# Mutating an antibody against a PilT domain protein

The surface this antibody covers is mostly helical. One helix offers small alanine and threonine side chains and runs into a loop bearing a histidine. On one side lies an alanine-rich helix followed by a glutamate, and on the other lies the helix that ends the chain. The target is a PilT domain-containing protein from Chromatiaceae, and the binder is an antibody Fv, a pair of heavy and light variable domains.

Target sequence: MNPPLKTLFDISVLVDALTNAEHPAPESSAALTLAATGHITGYVCAATIESLHDLLARTHGYPGASAKLSALRAMLEIAPVDAEVIDSAMGLGWRYFDDALIHECARVNGLDRVISLNAPDFDAATLPVLAPGELLRQVQAAAA

Starting design: VH: QVQLQESGPGLVKPSETLSLTCTVSGYSINDKSILNWIRQPFGKGLEWMGYIFGGGFTEFNPSLKNRVTISRDTSKNQFSLKLSSVTAADTAVYYCARGEAKKPEYYWGQGTTVTVSS VL: DIQMTQSPSSLSASVGDRVTITCRASQDIYSLLNWYQQKPGKAPKLLIYYASSLASGVPSRFSGSGSGTDYTFTISSLQPEDIATYFCQQYYSLPLTFGGGTKLEIK

The predicted pose of the binder on its target:
């Protein structure tokens, strides 16, 4: 019996999921539903929370951003960012530090994969980096 | 054992606001609770009206537009529905339902009939 | 909105029969689908979640299968207490939507 795999959600997926309630088939929202229903163990990097609040507050005001973050906190665990995560991310020497930080946050905290709308930008990744549709297909196949 | 019970007036006049309360027992409403209202017009299918989740995050069916408000009162272990500007089309059986983040279980009330009539 | 087309709308079967009900979604829902049982005057009861996972306390004669747009609910050996309306519900995207239901009766 395998426990649900631990998946780190980057900001691109979270913004897409939190603003697309009326979109006919938002795969980002469905990926978050997998975490909300326990089919995966979902994580968000601690460093991502501040950026996400800022983005949401610009479009929904402070009360709206707080409500969405509260819902997110009920669904996802926090992956901490300490000196080891930061030092490890800096050591990768990747062109985009934010991508290195997300990847190393997942790896150092023992998570299994990253989900991102920008998966091709993680070209030197040592963990799987999936688009939302790929995650949905993998979780469905594993349950069969 | 988790139980949900809908309560409120069974008859509402057109153009007024329909107001229902769901009382929960055997479970304490918290920030992981997903608290829904669903209705079923007679002879028709079930229609999801919306939910309240987390610390107050709400989503509503676009078909109901700005007519729906859902709120909760954790001190009374209750959550409520308001539907404004009702018409005969809003005559239905109304259900409350509770889920919880990361768990599959969903518990529904028995439903309460609301008739919109002069 | 994702439309859920359920068939048949009604079904009559004998005790011991295998019963099959289908739901078709208007687009891929990635197995994010529930099956409910509702007896007259009673609250709906969750039987199956994630298309094929049995809810706690639900008898093993109930099962679900399918993927993509086509999903099937099965009762392997119909019992008298299974008289109910059965319906599917997708939770891939909001608004949550339901199949039209199948009224199951015993011959």
């Amino acid at each position: 019996m395998n426990p649900p795999l631990k998946t780190l959600f980057d900001i691109s997926v979270l913004v897409d999921a939190l603003t697309n309630a009326e979109h006919p088939a938002p795969e980002s929202s469905a990926a978050l539903t997998l975490a909300a229903t326990g089919h995966i163990t979902g994580y968000v990097c601690a460093a991502t929370i501040e950026s996400l609040h800022d983005l949401l507050a610009r479009t929904h005001g402070y009360p709206g951003a707080s409500a969405k973050l509260s819902a997110l906190r009920a669904m996802l665990e926090i992956a901490p960012v300490d000196a080891e995560v930061i030092d490890s991310a800096m050591g990768l020497g990747w062109r985009y530090f934010d991508d290195a930080l997300i990847h190393e946050c997942a790896r150092v905290n023992g998570l299994d994969r990253v989900i991102s709308l920008n998966a091709p930008d993680f070209d030197a990744a040592t963990l799987p980096v999936l688009a939302p549709g790929e995650l949905l297909r993998q979780v469905q196949a594993a349950a069969a | 054992q988790v139980q949900l019970q809908e309560s409120g007036p069974g008859l509402v006049k057109p153009s007024e606001t329909l107001s229902l309360t769901c009382t929960v027992s055997g479970y304490s409403i918290n920030d992981k609770s997903i608290l829904n209202w669903i209705r079923q017009p007679f002879g028709k299918g079930l229609e999801w009206m919306g939910y309240i989740f987390g610390g107050g995050f709400t989503e509503f069916n676009p078909s109901l537009k700005n007519r729906v408000t859902i709120s909760r009162d954790t001190s009374k272990n209750q959550f409520s529905l308001k539907l404004s500007s009702v018409t005969a089309a809003d005559t239905a059986v109304y259900y409350c339902a509770r889920g919880e983040a990361k768990k599959p279980e969903y518990y529904w009330g028995q439903g309460t009939t609301v008739t919109v009539s002069s | 909105d994702i439309q859920m087309t359920q068939s048949p709308s009604s079904l009559s079967a004998s005790v011991g029969d295998r019963v099959t009900i289908t739901c078709r979604a208007s687009q891929d829902i990635y197995s994010l689908l529930n099956w409910y049982q509702q007896k007259p005057g009673k609250a709906p009861k969750l039987l199956i979640y994630y298309a094929s996972s049995l809810a706690s306390g639900v008898p093993s004669r109930f099962s679900g299968s399918g993927s993509g747009t086509d999903y099937t609910f099965t009762i392997s050996s119909l019992q008298p207490e299974d008289i109910a309306t059965y319906f599917c519900q997708q939770y891939y995207s909001l608004p949550l939507t339901f199949g039209g239901g199948t009224k199951l009766e015993i011959k």

All structures and outcomes here are computed predictions, not measurements. Residues are numbered sequentially along each chain, without an antibody numbering scheme, and binder residues are marked heavy or light. Each mutant is built from the running best and compared with it.

## Light S31N

Light S31, in CDR-L1, rests against target Q140 and hydrogen-bonds to it through both backbone and side chain. With asparagine here, the prediction comes out about level, and the starting design stays the running best.

Asparagine keeps the packing and side-chain bond but loses the backbone bond. Either small polar residue seems an acceptable partner for the glutamine.

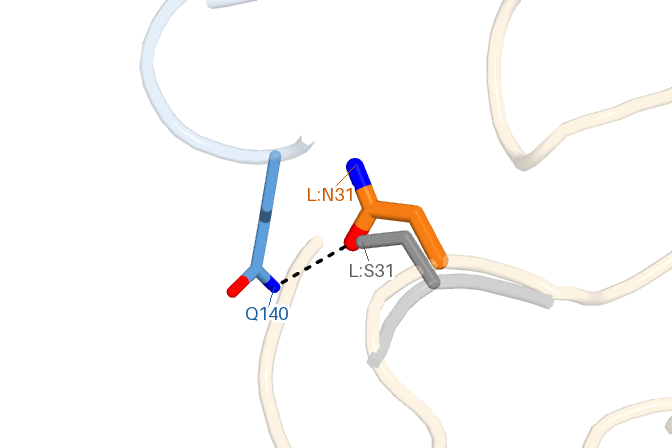
Light S31N beside target Q140, with the old side chain in gray, the new one in orange and the target in blue. Dashes in these pictures mark polar contacts in a single prediction; the text follows the consensus of the predictions, so the two can differ.

## Heavy K102L

Heavy K102, in CDR-H3, forms a salt bridge with target E77, lies against target M75 and makes a backbone-to-backbone hydrogen bond with target A36. The leucine mutant comes out far behind in the prediction.

Its placement on the target is too uncertain to read contacts from. Leucine is shorter and uncharged, so losing the salt bridge is a plausible part of the cost.

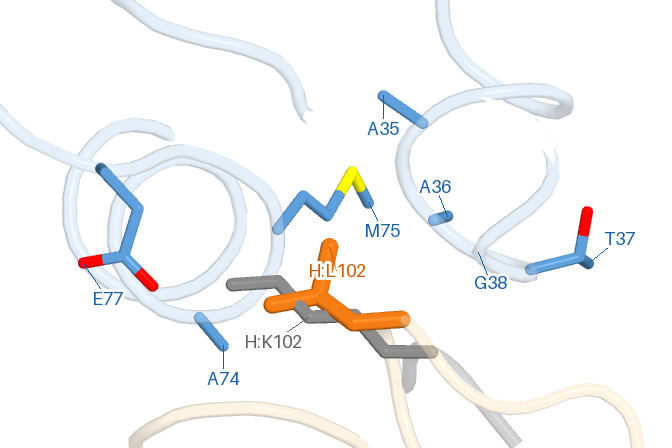
Heavy K102L with target A35 to G38, A74, M75 and E77.

## Light Y50N

Light Y50, in CDR-L2, touches target L34, H39, V139 and A143 and hydrogen-bonds to the backbone of target Q140. Swapping in asparagine puts the design far behind in the prediction.

No reliable binding arrangement emerges. Asparagine can make hydrogen bonds, but it probably cannot replace a ring that spans the gap between two target helices.

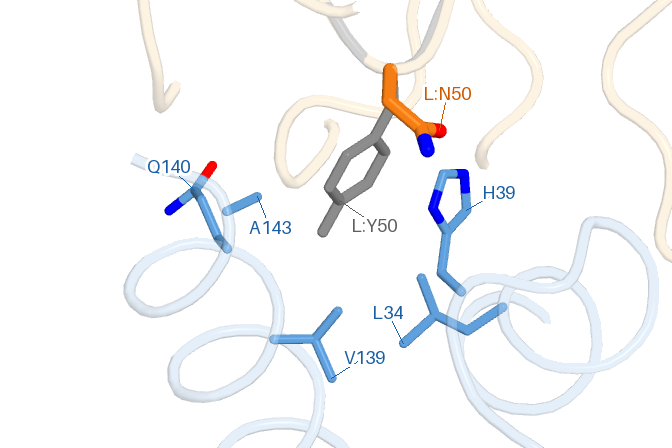
Light Y50N laid onto the earlier design's pose, with target L34, H39, V139, Q140 and A143.

## Heavy K32F

Heavy K32, in CDR-H1, only grazes target A74. The phenylalanine mutant comes out behind in the prediction.

The ring does settle against that alanine, while across the interface light S31 loses its backbone bond to target Q140. Light S31N gave up that bond without evident cost, so the contacts do not really explain this result.

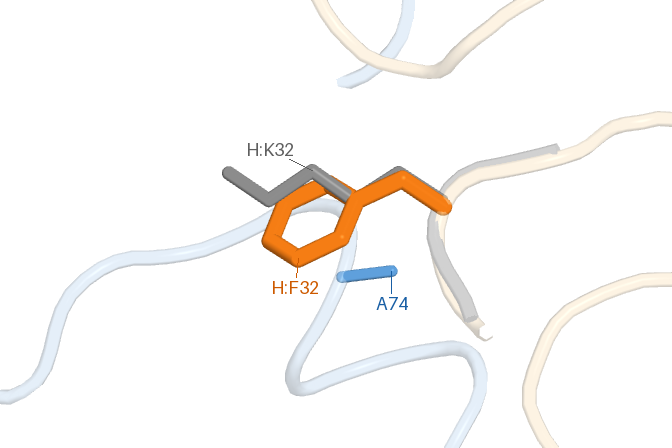
Heavy K32F next to target A74.

## Light Y50V

Valine now replaces light Y50, the tyrosine that lies among target L34, H39, V139 and A143 and bonds to the Q140 backbone. In the prediction, this mutant falls far behind.

As with asparagine, the model finds no dependable placement. A small polar residue and a small hydrophobic one both fare badly, suggesting that the site needs tyrosine's size, perhaps along with its hydroxyl.

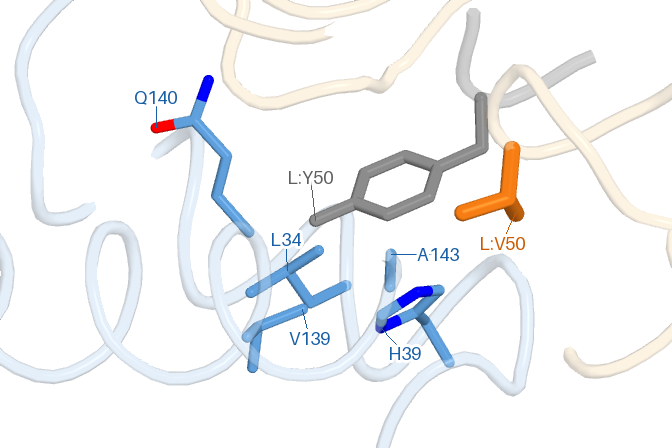
Light Y50V among target L34, H39, V139, Q140 and A143.

## Heavy K102R

Arginine takes the place of heavy K102, which contacts target A36 and M75 and pairs with E77. The mutant comes out ahead in the prediction and becomes the running best.

Heavy R102 keeps the backbone bond and the salt bridge, and now also lies against target E77. Elsewhere, light Y91 gains a hydrogen bond to target H39. Arginine's longer reach and broad, charged tip probably suit the glutamate better.

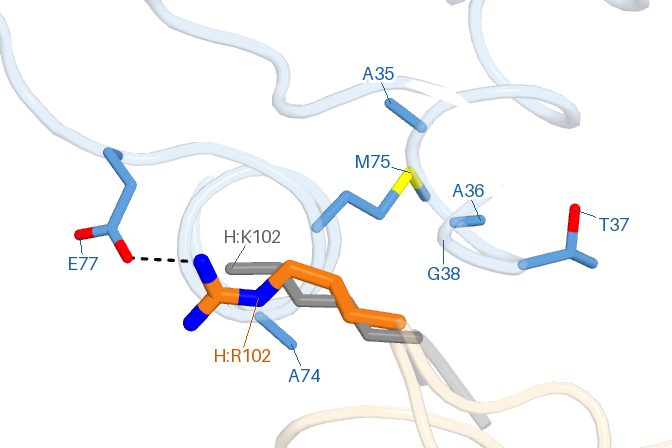
Heavy K102R with target A35 to G38, A74, M75 and E77.

## Heavy F53Y + P104I

Heavy F53, in CDR-H2, covers target A71, A74 and M75, while heavy P104, in CDR-H3, just brushes target T37. With tyrosine and isoleucine in their places, the design lands far behind in the prediction.

The tyrosine holds only target A71, and the isoleucine makes only faint contact with target T37 and H39. Heavy F57 and light Y30 also shift their contacts, the latter losing its hydrogen bond to target E27. A hydroxyl may be unwelcome on this nonpolar patch, or removing proline may reshape the loop, but the two effects cannot be separated.

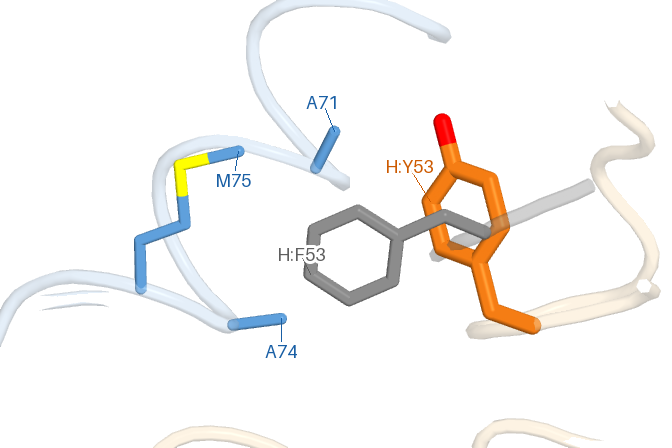
Heavy F53Y against target A71, A74 and M75.

## Light Y91F

Light Y91, in CDR-L3, sits against target T33 and T37 and, in the running best, hydrogen-bonds to target H39. Phenylalanine comes out far behind in the prediction.

The ring still meets both threonines, but the histidine bond is gone. Since the two residues differ only by a hydroxyl, that bond is the likely cause.

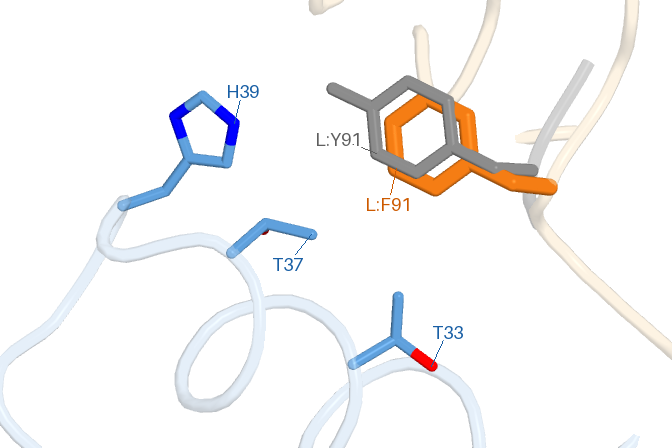
Light Y91F with target T33, T37 and H39.

## Heavy F53W

Heavy F53, the ring over target A71, A74 and M75, becomes tryptophan. The prediction puts this mutant ahead, so heavy F53W joins K102R in the running best.

Tryptophan touches the same residues, so no new partner accounts for the gain. Alanines leave a helix face shallow and open, and a broader ring may simply cover more of it.

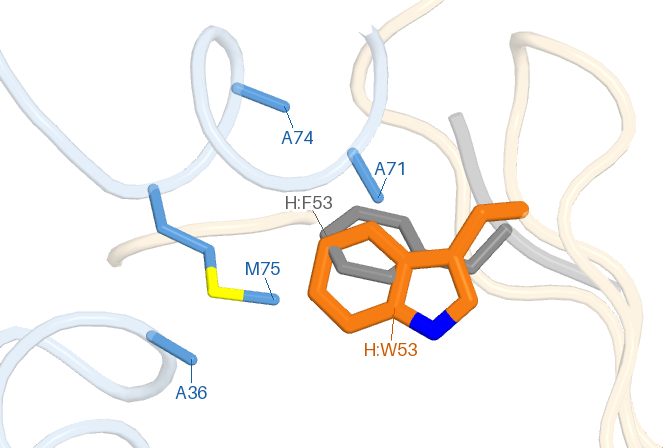
Heavy F53W with target A36, A71, A74 and M75.

## Heavy R102F

Heavy R102 has a backbone bond to target A36, contact with M75, and both packing and a salt bridge with E77. Changing it to phenylalanine leaves the design behind in the prediction.

The ring keeps the backbone bond and rests on target A35 and M75, but loses E77. Heavy W53, F57 and A101 each give up contact with an alanine on the target, while light S67 and G68 pick up target Q140. Both uncharged replacements at heavy 102 trail their charged parents, which suggests that nonpolar contact does not make up for the salt bridge.

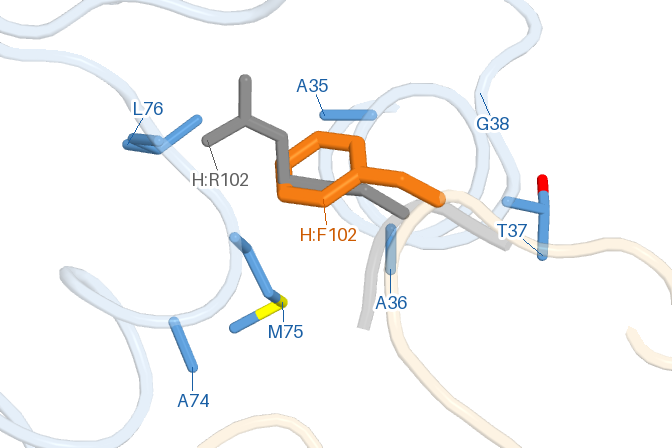
Heavy R102F with target A35 to G38 and A74 to L76.

## Light L32F

Light L32, in CDR-L1, makes only glancing contact with target A30, L34 and H39 in the running best. The phenylalanine mutant comes out far behind in the prediction.

The ring presses against target A30, T33, L34 and L136. However, light S31 loses its backbone bond to target Q140, light Y50 trades its bond to that residue for packing, and heavy R102 loses target M75. A rigid ring may be too bulky here, pushing its neighbors out of position.

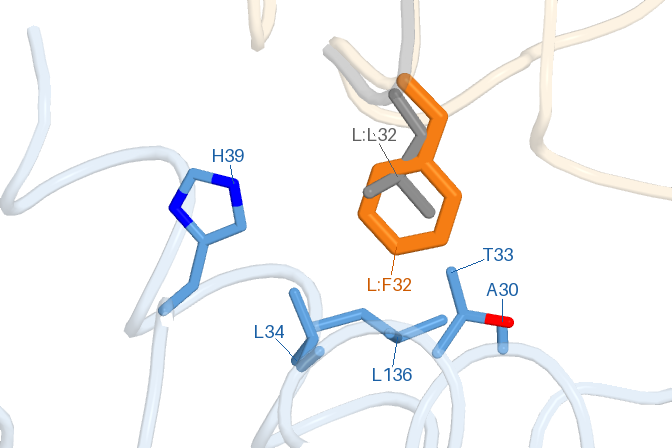
Light L32F among target A30, T33, L34, H39 and L136.

## Light Y30H

Light Y30, in CDR-L1, hydrogen-bonds to target E27 and leans on target L136 and R137. Histidine here falls far behind in the prediction.

It keeps target L136 but loses E27 and R137. Its backbone bonds to target Q140, while that of light S31 no longer does. The shorter ring probably cannot reach the glutamate as tyrosine does.

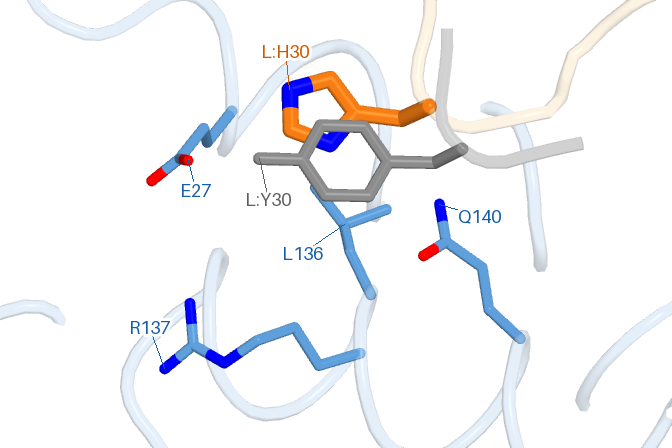
Light Y30H with target E27, L136, R137 and Q140.

## Light Y30F + L32F

Phenylalanine replaces both light Y30, the partner of target E27, L136 and R137, and light L32, which skims target A30, L34 and H39. Together they come out far behind in the prediction.

Light F30 retains only target L136, and light F32 makes the same contacts as it does alone. The light S31 backbone bond to target Q140 and the light Y91 bond to target H39 both disappear. Because light L32F is already costly by itself, the price of removing the light Y30 hydroxyl remains unknown.

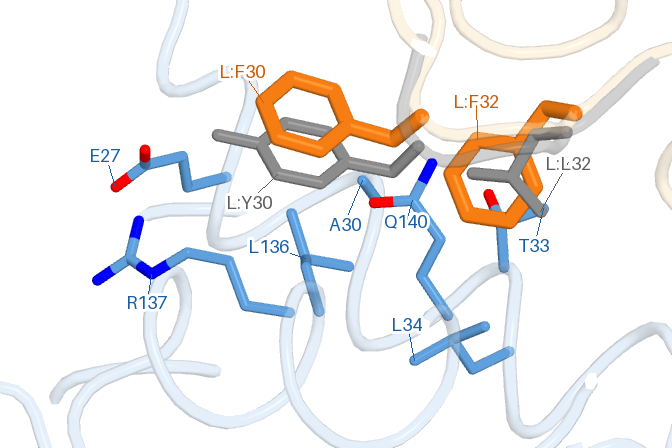
Light Y30F + L32F with target E27, A30, T33, L34, L136, R137 and Q140.

## Heavy F57L + light L32M

Heavy F57, in CDR-H2, lies along target A67, K68 and A71, and light L32 sits loosely by target A30, L34 and H39. With leucine and methionine respectively, the design comes out ahead in the prediction, and both mutations enter the running best.

Heavy L57 keeps the alanines and lets go of target K68. Light M32 nestles against target A30, T33 and L34, while light Y50 adds packing with target Q140 and light Y91 loses target T33. Flexible methionine may fill the space without phenylalanine's crowding, though neither mutation can be credited alone.

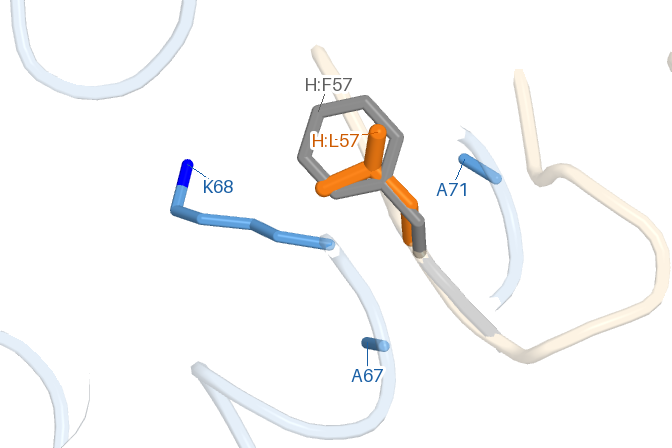
Heavy F57L along target A67, K68 and A71.

## Light Y91H

Light Y91 now touches target T37 and H39 and still hydrogen-bonds to the histidine. The prediction places the light Y91H mutant far behind.

The new side chain merely brushes target T33 and T37, with no bond to H39. Phenylalanine keeps the ring size and histidine offers polarity, but this site appears to need tyrosine's reach and hydroxyl together.

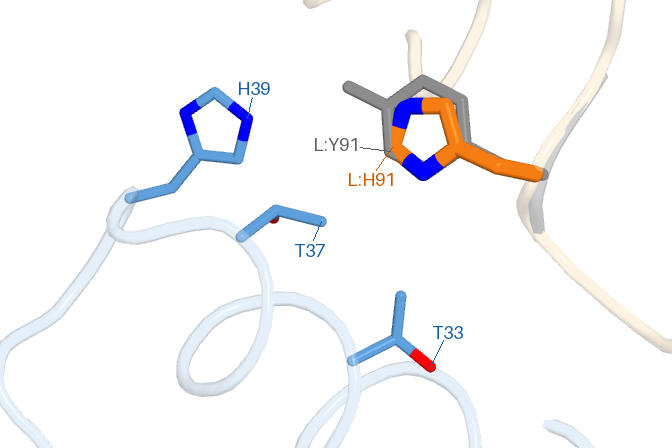
Light Y91H near target T33, T37 and H39.

## What this target wants from a binder

The best design overall carries heavy F53W + F57L + K102R and light L32M. It comes out far ahead of the start in the prediction, with a confidently modeled interface.

Final design: VH: QVQLQESGPGLVKPSETLSLTCTVSGYSINDKSILNWIRQPFGKGLEWMGYIWGGGLTEFNPSLKNRVTISRDTSKNQFSLKLSSVTAADTAVYYCARGEARKPEYYWGQGTTVTVSS VL: DIQMTQSPSSLSASVGDRVTITCRASQDIYSMLNWYQQKPGKAPKLLIYYASSLASGVPSRFSGSGSGTDYTFTISSLQPEDIATYFCQQYYSLPLTFGGGTKLEIK

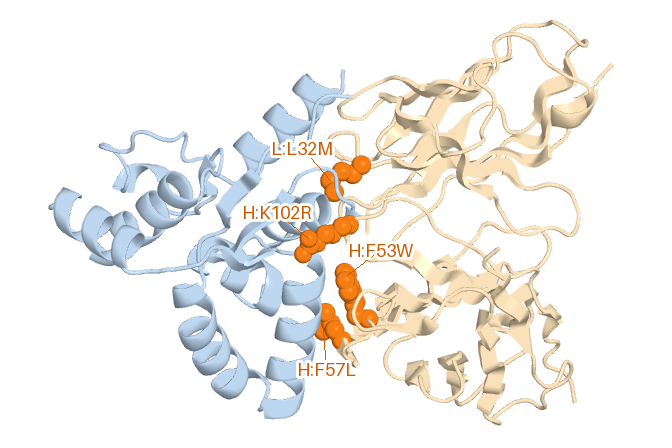
The whole final complex, with the target in pale blue, the binder in pale orange and the side chains that differ from the start as orange spheres.

On the heavy chain, the predictions favor a long, positive side chain at 102, with arginine the best of those tried. In the final model it pairs with target E77 and hydrogen-bonds to the backbone of target A36, A74, M75 and L76, despite the like charge of target R73 nearby. The nonpolar patch at target A71, A74 and M75 suits a broad ring, tryptophan, at heavy 53.

On the light chain, they favor keeping the tyrosines: light Y50 between target L34 and the terminal helix, light Y91 bonded to target H39, and light Y30 reaching target E27. Light 31 accepts serine or asparagine beside target Q140. Methionine at light 32 and leucine at heavy 57 are supported only as a pair.

The predictions argue against uncharged residues at heavy 102, smaller or hydroxyl-free substitutes for those tyrosines, and the heavy F53Y + P104I combination. They also discourage phenylalanine at heavy 32 or light 32, where it adds contact with the target yet lowers predicted binding.